# Nanobody designs against a Winogradskyella SH3b domain protein

Target, the SH3b domain-containing protein of Winogradskyella sp. J14-2 (possibly one domain of it): MFNSLLAQQNDNQDCEFKPFEVYINDTDIYSNLRDAPNGDIVFKINNKLSDNSVLTVIGYKNGWFKVNEINGIYYNFTLSDVEVWIHQSIVDTAFTYSTDLLDKPKGKKVVTIPQETTGGFSILDMHCNWIKLKTKDGTGWVPSEKLCGSPVTTCP

Starting nanobody, numbered sequentially along the chain: QVQLQESGGGLVQAGGSLRLSCAASGRTSSIYAMGWFRQAPGKEREFVAAIYTLVGTTYDADSVKGRFAISRDNAKNTVYLQMNSLKPEDTAVYYCAAAEAIGRVGSPEAYDYWGQGTQVTVSS

Folding the sequences together gives this model.
């Protein structure tokens, strides 16, 4: 009870959410997008026929990302008039620069991920503008502003 | 489990206009894109136009841009193709198509359901 009130205030004061990009990395043929966290499916993306789908994240709740743009080779649209959510387990992210992973938000370095690498970094959690990533070199927290939604080195 | 029924085809003089309709029935809540393709004798099926049902964004093939417009009536689960400034090369069977997933909107393989087609003939 007491801790939940403090966490809420700290989240509001520390939580300047900065949009960032992720890309779909789903083993299923279809990736589901929903009208709420764990809500009803509002549409699907065909992963065999929709190369390089990049989504702009503008929110997070209980393992779900709220997205307002979906960009692919064959479709580009903005979702400002509809609420659309995707589960963190079917999206990945990448870096463009050498980046330190921390043991907690604003914490101590646990590993340095060198240079622009191919993506595939799984997203385990998020708090404000901090994202917990799992990489082949380690697990840790990074500011969302360090992320790139594409696994290629051409991200800014 | 989705059925598509085209209407509005026919014979028209060059420079004229037609409006094609495609009514969707059945399990239409699972349809996320609808579009029009056309096929002239001896040619491959060609993308004409598509609309995404959730956001209403439209896409047109370069060959019809500025002359054709796709639109949708959500209340009737119907899409329309307004065809203006028709040319003899627009002569084809026009097919309505619907997709249960977003993909390559210009590729026939992205679409799960097809109508039977309606003939459009543009005389010179």
């Amino acid at each position: 009870m007491f801790n939940s009130l403090l966490a809420q205030q700290n989240d509001n004061q520390d939580c300047e959410f900065k949009p960032f990009e992720v890309y779909i990395n789903d083993t299923d043929i279809y990736s589901n997008l929903r009208d709420a966290p764990n809500g009803d499916i509002v549409f699907k993306i065909n992963n065999k026929l929709s190369d390089n789908s990049v989504l702009t994240v503008i929110g997070y709740k209980n393992g779900w990302f709220k997205v307002n743009e979906i960009n692919g080779i064959y479709y580009n649209f903005t979702l400002s008039d509809v609420e659309v959510w995707i589960h963190q387990s079917i999206v990945d992210t990448a870096f463009t620069y050498s980046t330190d992973l921390l043991d907690k938000p604003k914490g101590k370095k646990v590993v340095t991920i060198p240079q622009e690498t191919t993506g595939g970094f799984s997203i385990l959690d998020m708090h404000c503008n901090w994202i917990k990533l799992k990489t082949k070199d380690g697990t840790g927290w990074v500011p969302s502003e360090k992320l790139c939604g594409s696994p290629v080195t051409t991200c800014p | 489990q989705v059925q598509l029924q085209e209407s509005g085809g026919g014979l028209v003089q060059a420079g004229g206009s037609l409006r094609l309709s495609c009514a969707a029935s059945g399990r239409t809540s699972s349809i996320y894109a609808m579009g029009w393709f056309r096929q002239a004798p001896g040619k491959e099926r060609e993308f004409v136009a598509a609309i995404y049902t959730l956001v209403g964004t439209t896409y047109d093939a370069d060959s019809v841009k500025g002359r054709f417009a796709i639109s949708r009536d959500n209340a009737k689960n119907t899409v329309y193709l307004q065809m203006n400034s028709l040319k003899p090369e627009d002569t084809a069977v026009y097919y309505c198509a619907a997709a249960e997933a977003i993909g390559r909107v210009g590729s026939p393989e992205a679409y799960d359901y097809w109508g039977q087609g309606t003939q459009v003939t543009v005389s010179s």

Every structure and binding effect described here was predicted by computation, not measured.

## Along the target's Val42 to Asp51 stretch

The first design applied p.Ala101Glu to the starting nanobody, the initial template. Ala101, in CDR3, lay against the target's Tyr30, Lys44 and Asn46. The design ranked far lower, and no reliable bound structure emerged. Glutamate might have paired with Lys44, but the space probably could not hold its longer side chain.

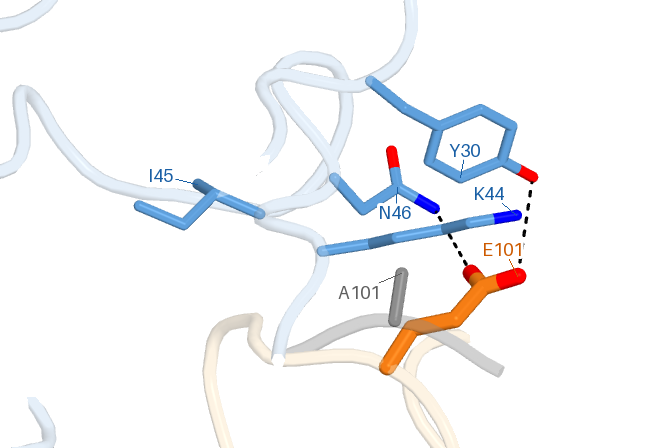
The site of p.Ala101Glu with target Tyr30, Lys44 and Asn46, showing the old side chain in gray, the new one in orange and target residues in blue. Only one of the repeated predictions is pictured each time, with dashes for its possible hydrogen bonds; some don't hold up in repeat predictions, and the text doesn't count them.

In p.Ala101Arg + p.Gly103Phe, the same alanine changed along with a CDR3 glycine that grazed the target's Leu49, Ser50, Tyr74 and Tyr75. Computed binding went down sharply, leaving the nanobody's placement uncertain. Both mutations added bulk close to the target, and either could have crowded the loop out.

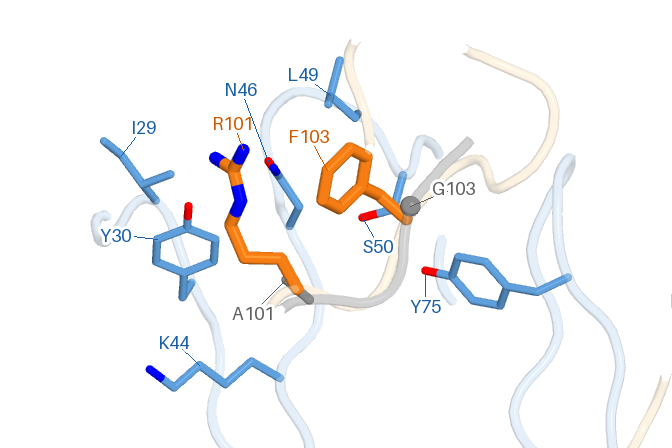
The p.Ala101Arg + p.Gly103Phe variant overlaid on the template's pose, with target Tyr30, Lys44, Leu49 and Tyr75.

Next came p.Tyr32Arg + p.Tyr59Phe. Tyr32 in CDR1 rested on the target's Val42, Phe43 and Lys44, while Tyr59 in CDR2 hydrogen-bonded to the backbone of target Asn76. This design scored far below the template and gave no dependable complex. It brought a positive charge near Lys44 and removed a hydroxyl, effects that this pair alone could not separate.

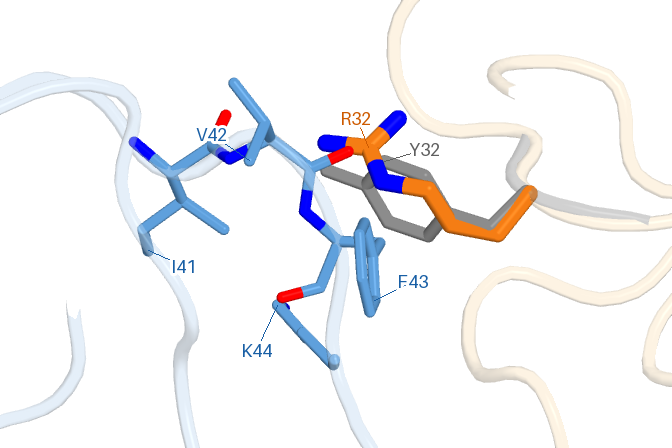
The p.Tyr32Arg mutation overlaid on the template's pose, with target Val42, Phe43 and Lys44.

The design p.Tyr32Phe + p.Arg104Asn altered that CDR1 tyrosine and a CDR3 arginine. Arg104 touched the target's Leu49 and Tyr74, formed a salt bridge with Asp51, and hydrogen-bonded to Tyr74 and, through its backbone, to Leu49. The ranking hardly moved, and the template stayed. Phe32 kept the tyrosine's contacts, whereas Asn104 only leaned on Tyr74. In this setting, both the Tyr32 hydroxyl and the salt bridge seemed dispensable.

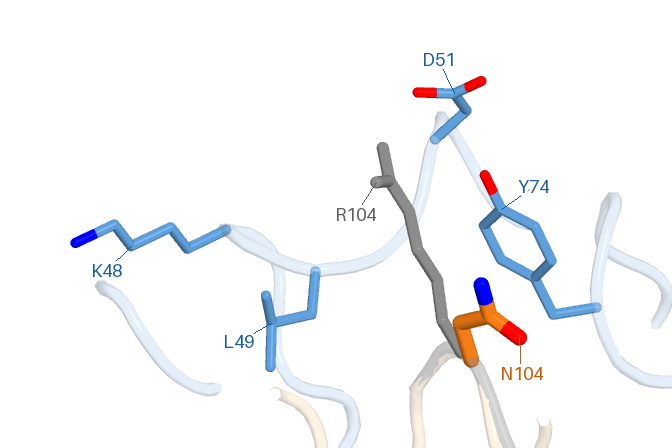
The site of p.Arg104Asn, with target Leu49, Asp51 and Tyr74.

With p.Tyr32Leu + p.Tyr52Lys, the tyrosine on target Val42, Phe43 and Lys44 was replaced together with a CDR2 tyrosine that sat against target Tyr75 and Phe77. The modelled interaction became much weaker, with no trustworthy binding geometry. A charged lysine plausibly suited those aromatic rings poorly, though the leucine may also have contributed.

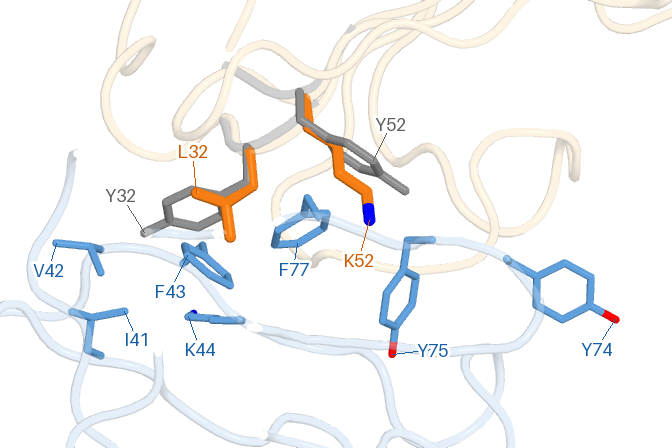
The p.Tyr32Leu + p.Tyr52Lys variant overlaid on the template's pose, with target Phe43, Lys44, Tyr75 and Phe77.

The single mutation p.Tyr32Arg again exchanged the ring lying on target Val42, Phe43 and Lys44. It ranked far lower, and the complex could not be modelled with confidence. Arginine here was therefore enough to account for the earlier result with p.Tyr59Phe, perhaps through repulsion from Lys44.

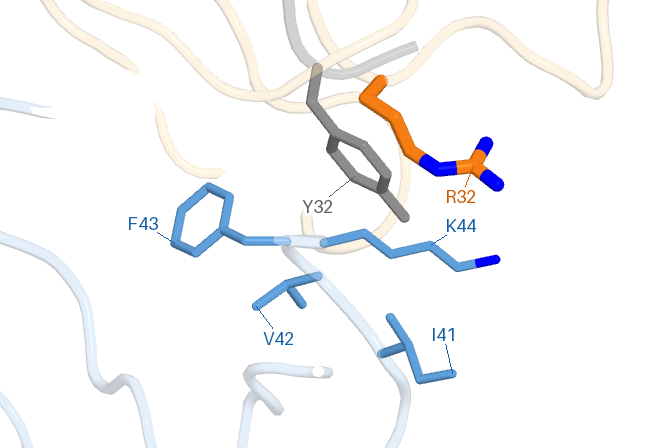
The site of p.Tyr32Arg, with target Ile41, Val42, Phe43 and Lys44.

In p.Tyr59Arg + p.Arg104Gln, the mutated residues were the tyrosine bonded to target Asn76 and the arginine spanning target Leu49, Asp51 and Tyr74. The design scored level with the template and was not adopted. Arg59 settled against Tyr74. Gln104 still touched Leu49 and Tyr74 and hydrogen-bonded to the latter, so neither the Asn76 bond nor the salt bridge appeared essential to this template.

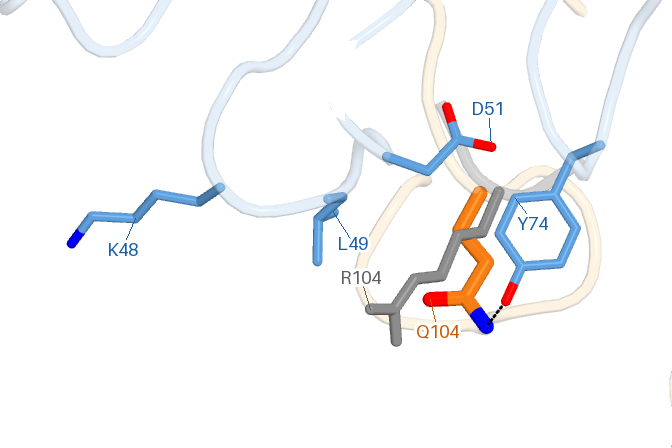
The site of p.Arg104Gln, with target Leu49, Asp51 and Tyr74.

The pair p.Tyr32Ser + p.Ala101Pro changed the binder residues on either side of target Lys44, the tyrosine also touching Val42 and Phe43, and the alanine Tyr30 and Asn46. Computed binding fell steeply, and no convincing pose remained. Serine may have been too short to cover the target strand, or proline may have distorted the backbone beside the binder's Ile102, which hydrogen-bonded to Lys44 and Asn46.

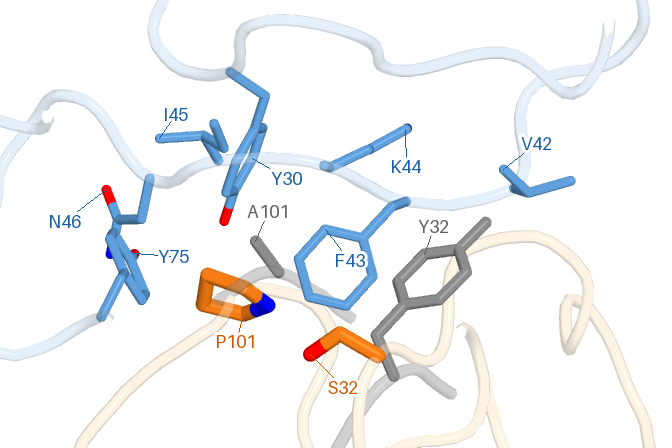
The sites of p.Tyr32Ser + p.Ala101Pro, with target Tyr30, Phe43, Lys44 and Asn46.

## Around the target's Phe43, Tyr74 and Phe77

The design p.Thr57Ser + p.Val105Pro changed two peripheral residues: Thr57 in CDR2 brushed target Phe77, and Val105 in CDR3 brushed target Tyr74. It scored above the template and replaced it. Ser57 now sat against Phe77 and Pro105 against Tyr74, although the binder's Arg104 lost its salt bridge to Asp51. The smaller serine may have allowed a closer approach, and proline may have stiffened CDR3 while offering its ring to the tyrosine. Their shares of the gain were unknown.

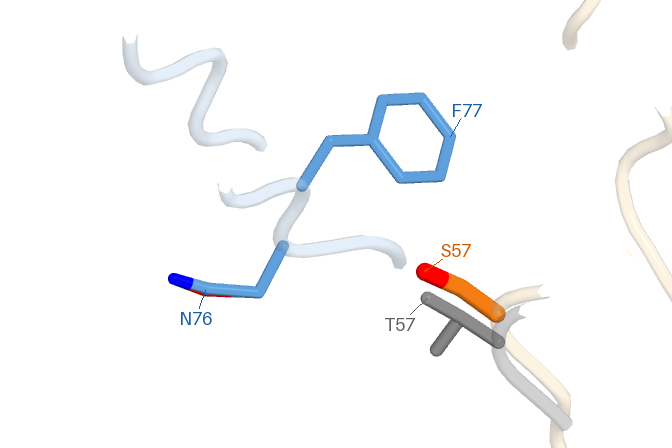
The site of p.Thr57Ser, with target Asn76 and Phe77.

On this template, p.Ile102Leu + p.Glu109Gly altered two CDR3 residues. Ile102 nestled among the target's Phe43, Lys44, Ile45, Tyr75 and Phe77, with backbone hydrogen bonds to Lys44 and Asn46, and Glu109 lay on target Leu49. The modelled interaction got weaker. Leu102 kept the backbone bonds and all the packing except that on Lys44, Gly109 scarcely reached Leu49, and the binder's Tyr59 lost a contact with Tyr75. Either leucine's different branching or the missing glutamate side chain could have loosened the fit.

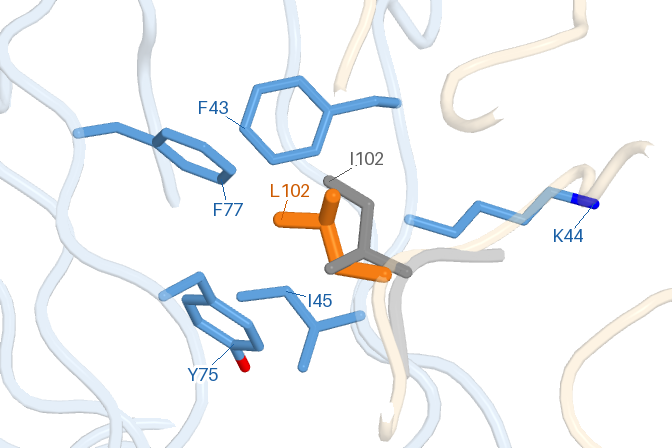
The site of p.Ile102Leu, with target Phe43, Ile45, Tyr75 and Phe77.

Then came p.Tyr32Gln + p.Gly103Ala. The tyrosine still covered target Val42, Phe43 and Lys44, and the glycine only skimmed Leu49, Ser50 and Tyr75. Computed binding went up, making this the new template. Gln32 rested on Phe43 and hydrogen-bonded to the Lys44 backbone, while Ala103 met Leu49. A neutral amide can satisfy an exposed strand edge and a methyl group can fill a small gap, so either or both may have helped.

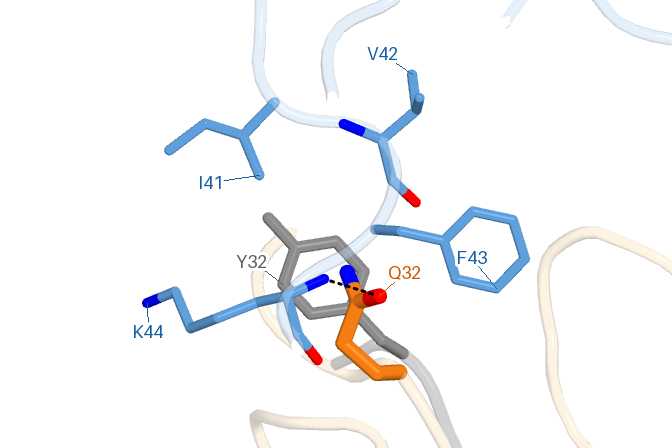
The site of p.Tyr32Gln, with target Val42, Phe43 and Lys44.

In p.Leu54Ile + p.Glu100Leu, the CDR2 leucine had contacted target Val42, Phe43 and Val82, and the CDR3 glutamate had lightly touched Lys44. The design ranked higher, and both mutations were carried forward. Ile54 kept Val42 and Phe43 but not Val82, Leu100 remained marginal to Lys44, and the binder's Tyr59 came to rest on Tyr74. These contacts did not clearly explain the gain.

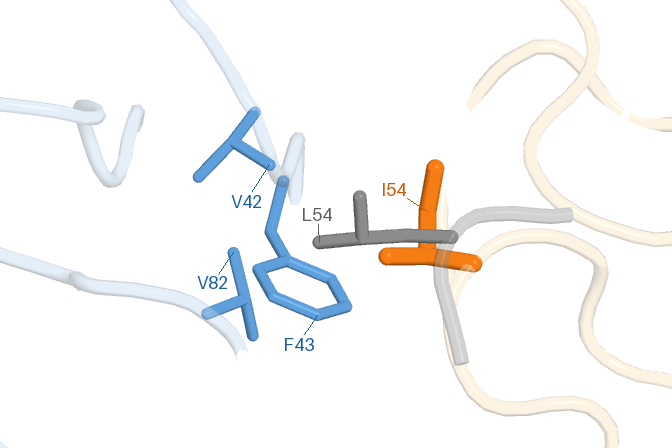
The site of p.Leu54Ile, with target Val42, Phe43 and Val82.

## CDR3 and the target's Leu49 loop

The design p.Ala101Leu + p.Ala103Gln replaced the alanine against target Tyr30, Lys44 and Asn46 and the alanine against Leu49. It scored far below the template, with no credible docked arrangement. As in the earlier enlargements at these positions, crowding was the likely cause, though the mutations were not separated.

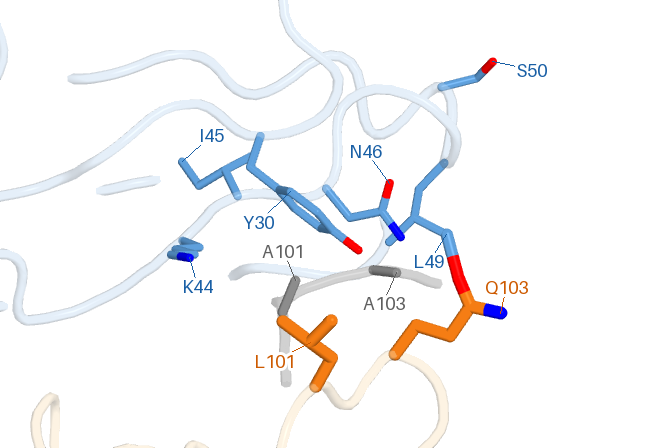
The sites of p.Ala101Leu + p.Ala103Gln, with target Tyr30, Lys44, Asn46 and Leu49.

Next, p.Arg104Asn was made alone. In the current template, Arg104 lay on target Leu49 and Tyr74, kept its backbone bond to Leu49, and once more formed the salt bridge with Asp51. The modelled interaction got far weaker, and the pose became uncertain. The same mutation had been tolerated alongside p.Tyr32Phe in the starting nanobody, which suggested that the altered loops had come to depend more on the arginine.

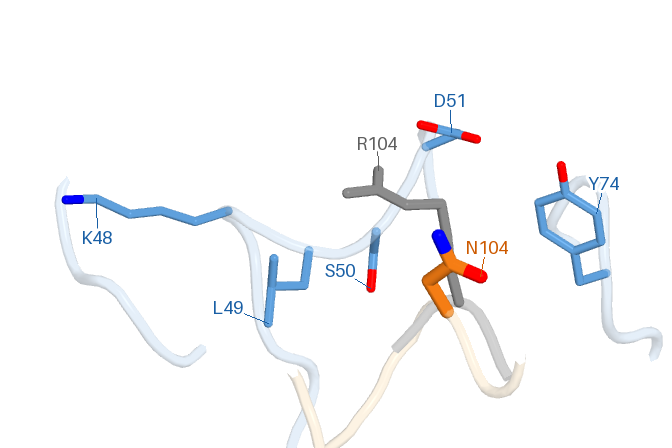
The p.Arg104Asn mutation overlaid on the template's pose, with target Leu49, Asp51 and Tyr74.

With p.Ile54Trp + p.Arg104His, that arginine changed together with the isoleucine on target Val42 and Phe43. This design ranked much lower and could not be placed reliably. Histidine may have lacked the reach for Asp51, and tryptophan may have been too large for its site; either could have sufficed.

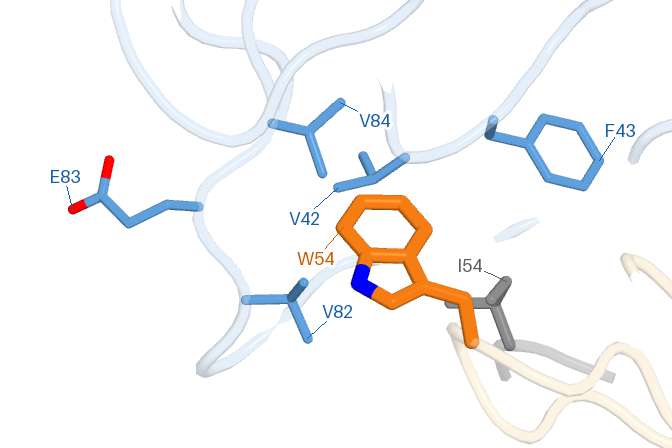
The site of p.Ile54Trp, with target Val42, Phe43 and Val82.

## CDR2 and the target's aromatic patch

The mutation p.Tyr59Glu replaced a ring that leaned on target Tyr74. Computed binding was essentially unchanged, and the template was retained. Glu59 made only a glancing contact with Tyr74. Together with the earlier tolerance of arginine, this suggested a peripheral position that contributed little.

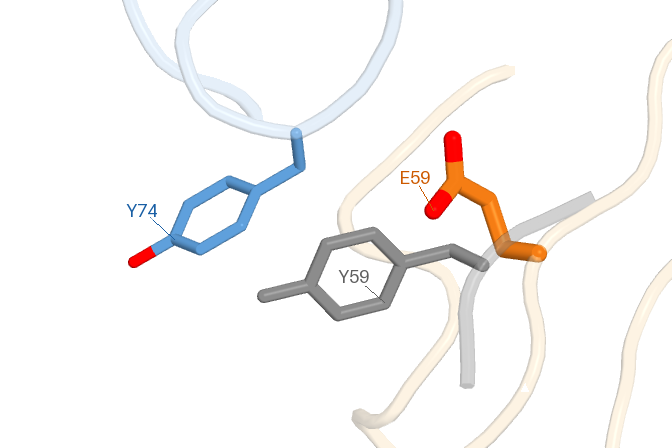
The site of p.Tyr59Glu, with target Tyr74.

In p.Tyr52Ser, the mutated residue was the tyrosine packed against target Tyr75 and Phe77. The design scored below the template. Ser52 lost Tyr75 and hardly reached Phe77, probably leaving their nonpolar faces less well covered.

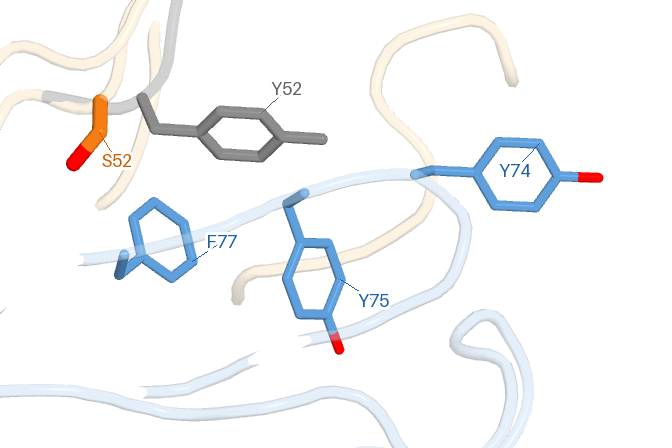
The site of p.Tyr52Ser, with target Tyr74, Tyr75 and Phe77.

The mutation p.Tyr52Phe changed the same neighbour of target Tyr75 and Phe77. The modelled interaction got stronger, and this design became the template. Phe52 kept both contacts, so the ring seemed to be the useful part. Removing the hydroxyl may have avoided burying a polar group without a partner.

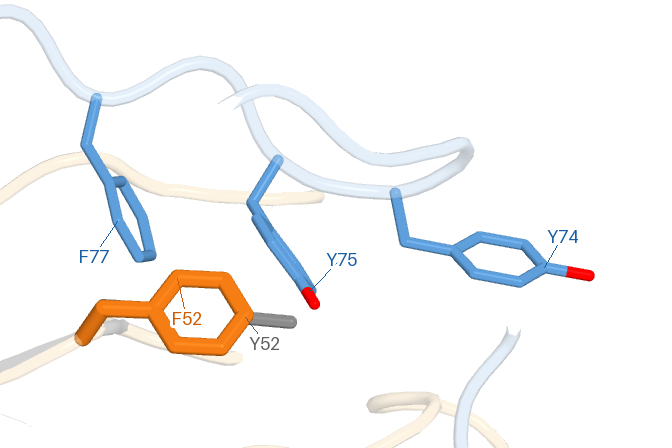
The site of p.Tyr52Phe, with target Tyr74, Tyr75 and Phe77.

## The interface as a whole

That last design was the best overall, ranking far higher than the starting nanobody with a confidently predicted interface. It carried p.Tyr32Gln + p.Tyr52Phe + p.Leu54Ile + p.Thr57Ser + p.Glu100Leu + p.Gly103Ala + p.Val105Pro.

Final nanobody: QVQLQESGGGLVQAGGSLRLSCAASGRTSSIQAMGWFRQAPGKEREFVAAIFTIVGSTYDADSVKGRFAISRDNAKNTVYLQMNSLKPEDTAVYYCAAALAIARPGSPEAYDYWGQGTQVTVSS

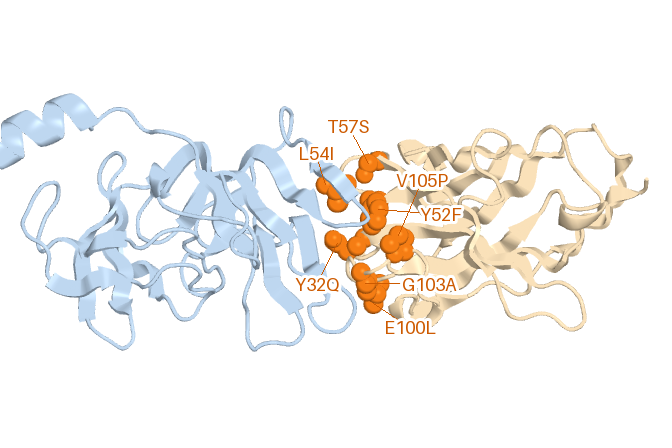
The whole final complex, with the target in pale blue, the nanobody in pale orange and side chains that differ from the start as orange spheres.

The predictions favored a binder whose CDR3 ran closely along the target strand. Binder Ile102 formed the centre, hydrogen-bonding through its backbone to target Lys44 and Asn46 and placing a branched hydrophobic side chain among Phe43, Ile45, Tyr75 and Phe77. Small alanines at binder positions 101 and 103 flanked it. Arg104 linked target Leu49, Asp51 and Tyr74, with Pro105 on Tyr74 and Glu109 on Leu49.

Beyond CDR3, the predictions favored a nonpolar aromatic ring at binder position 52, facing target Tyr75 and Phe77. The best design also had a neutral glutamine at 32 bonding to the backbone of target Val42 and Lys44, a medium-sized hydrophobic residue at 54 on Phe43, and a small serine at 57 on Phe77. Those three mutations were only tested in pairs, as were those giving Leu100, Ala103 and Pro105. Binder position 59 tolerated either charge.

The predictions disfavored arginine at binder position 32, serine at 52 and, in the later template, asparagine at 104. Bulky residues at 54 or 103 and lysine at 52 also looked risky, although each appeared only with a second mutation. Every design that replaced the binder's Ala101 ranked far lower, so that side chain was best kept small.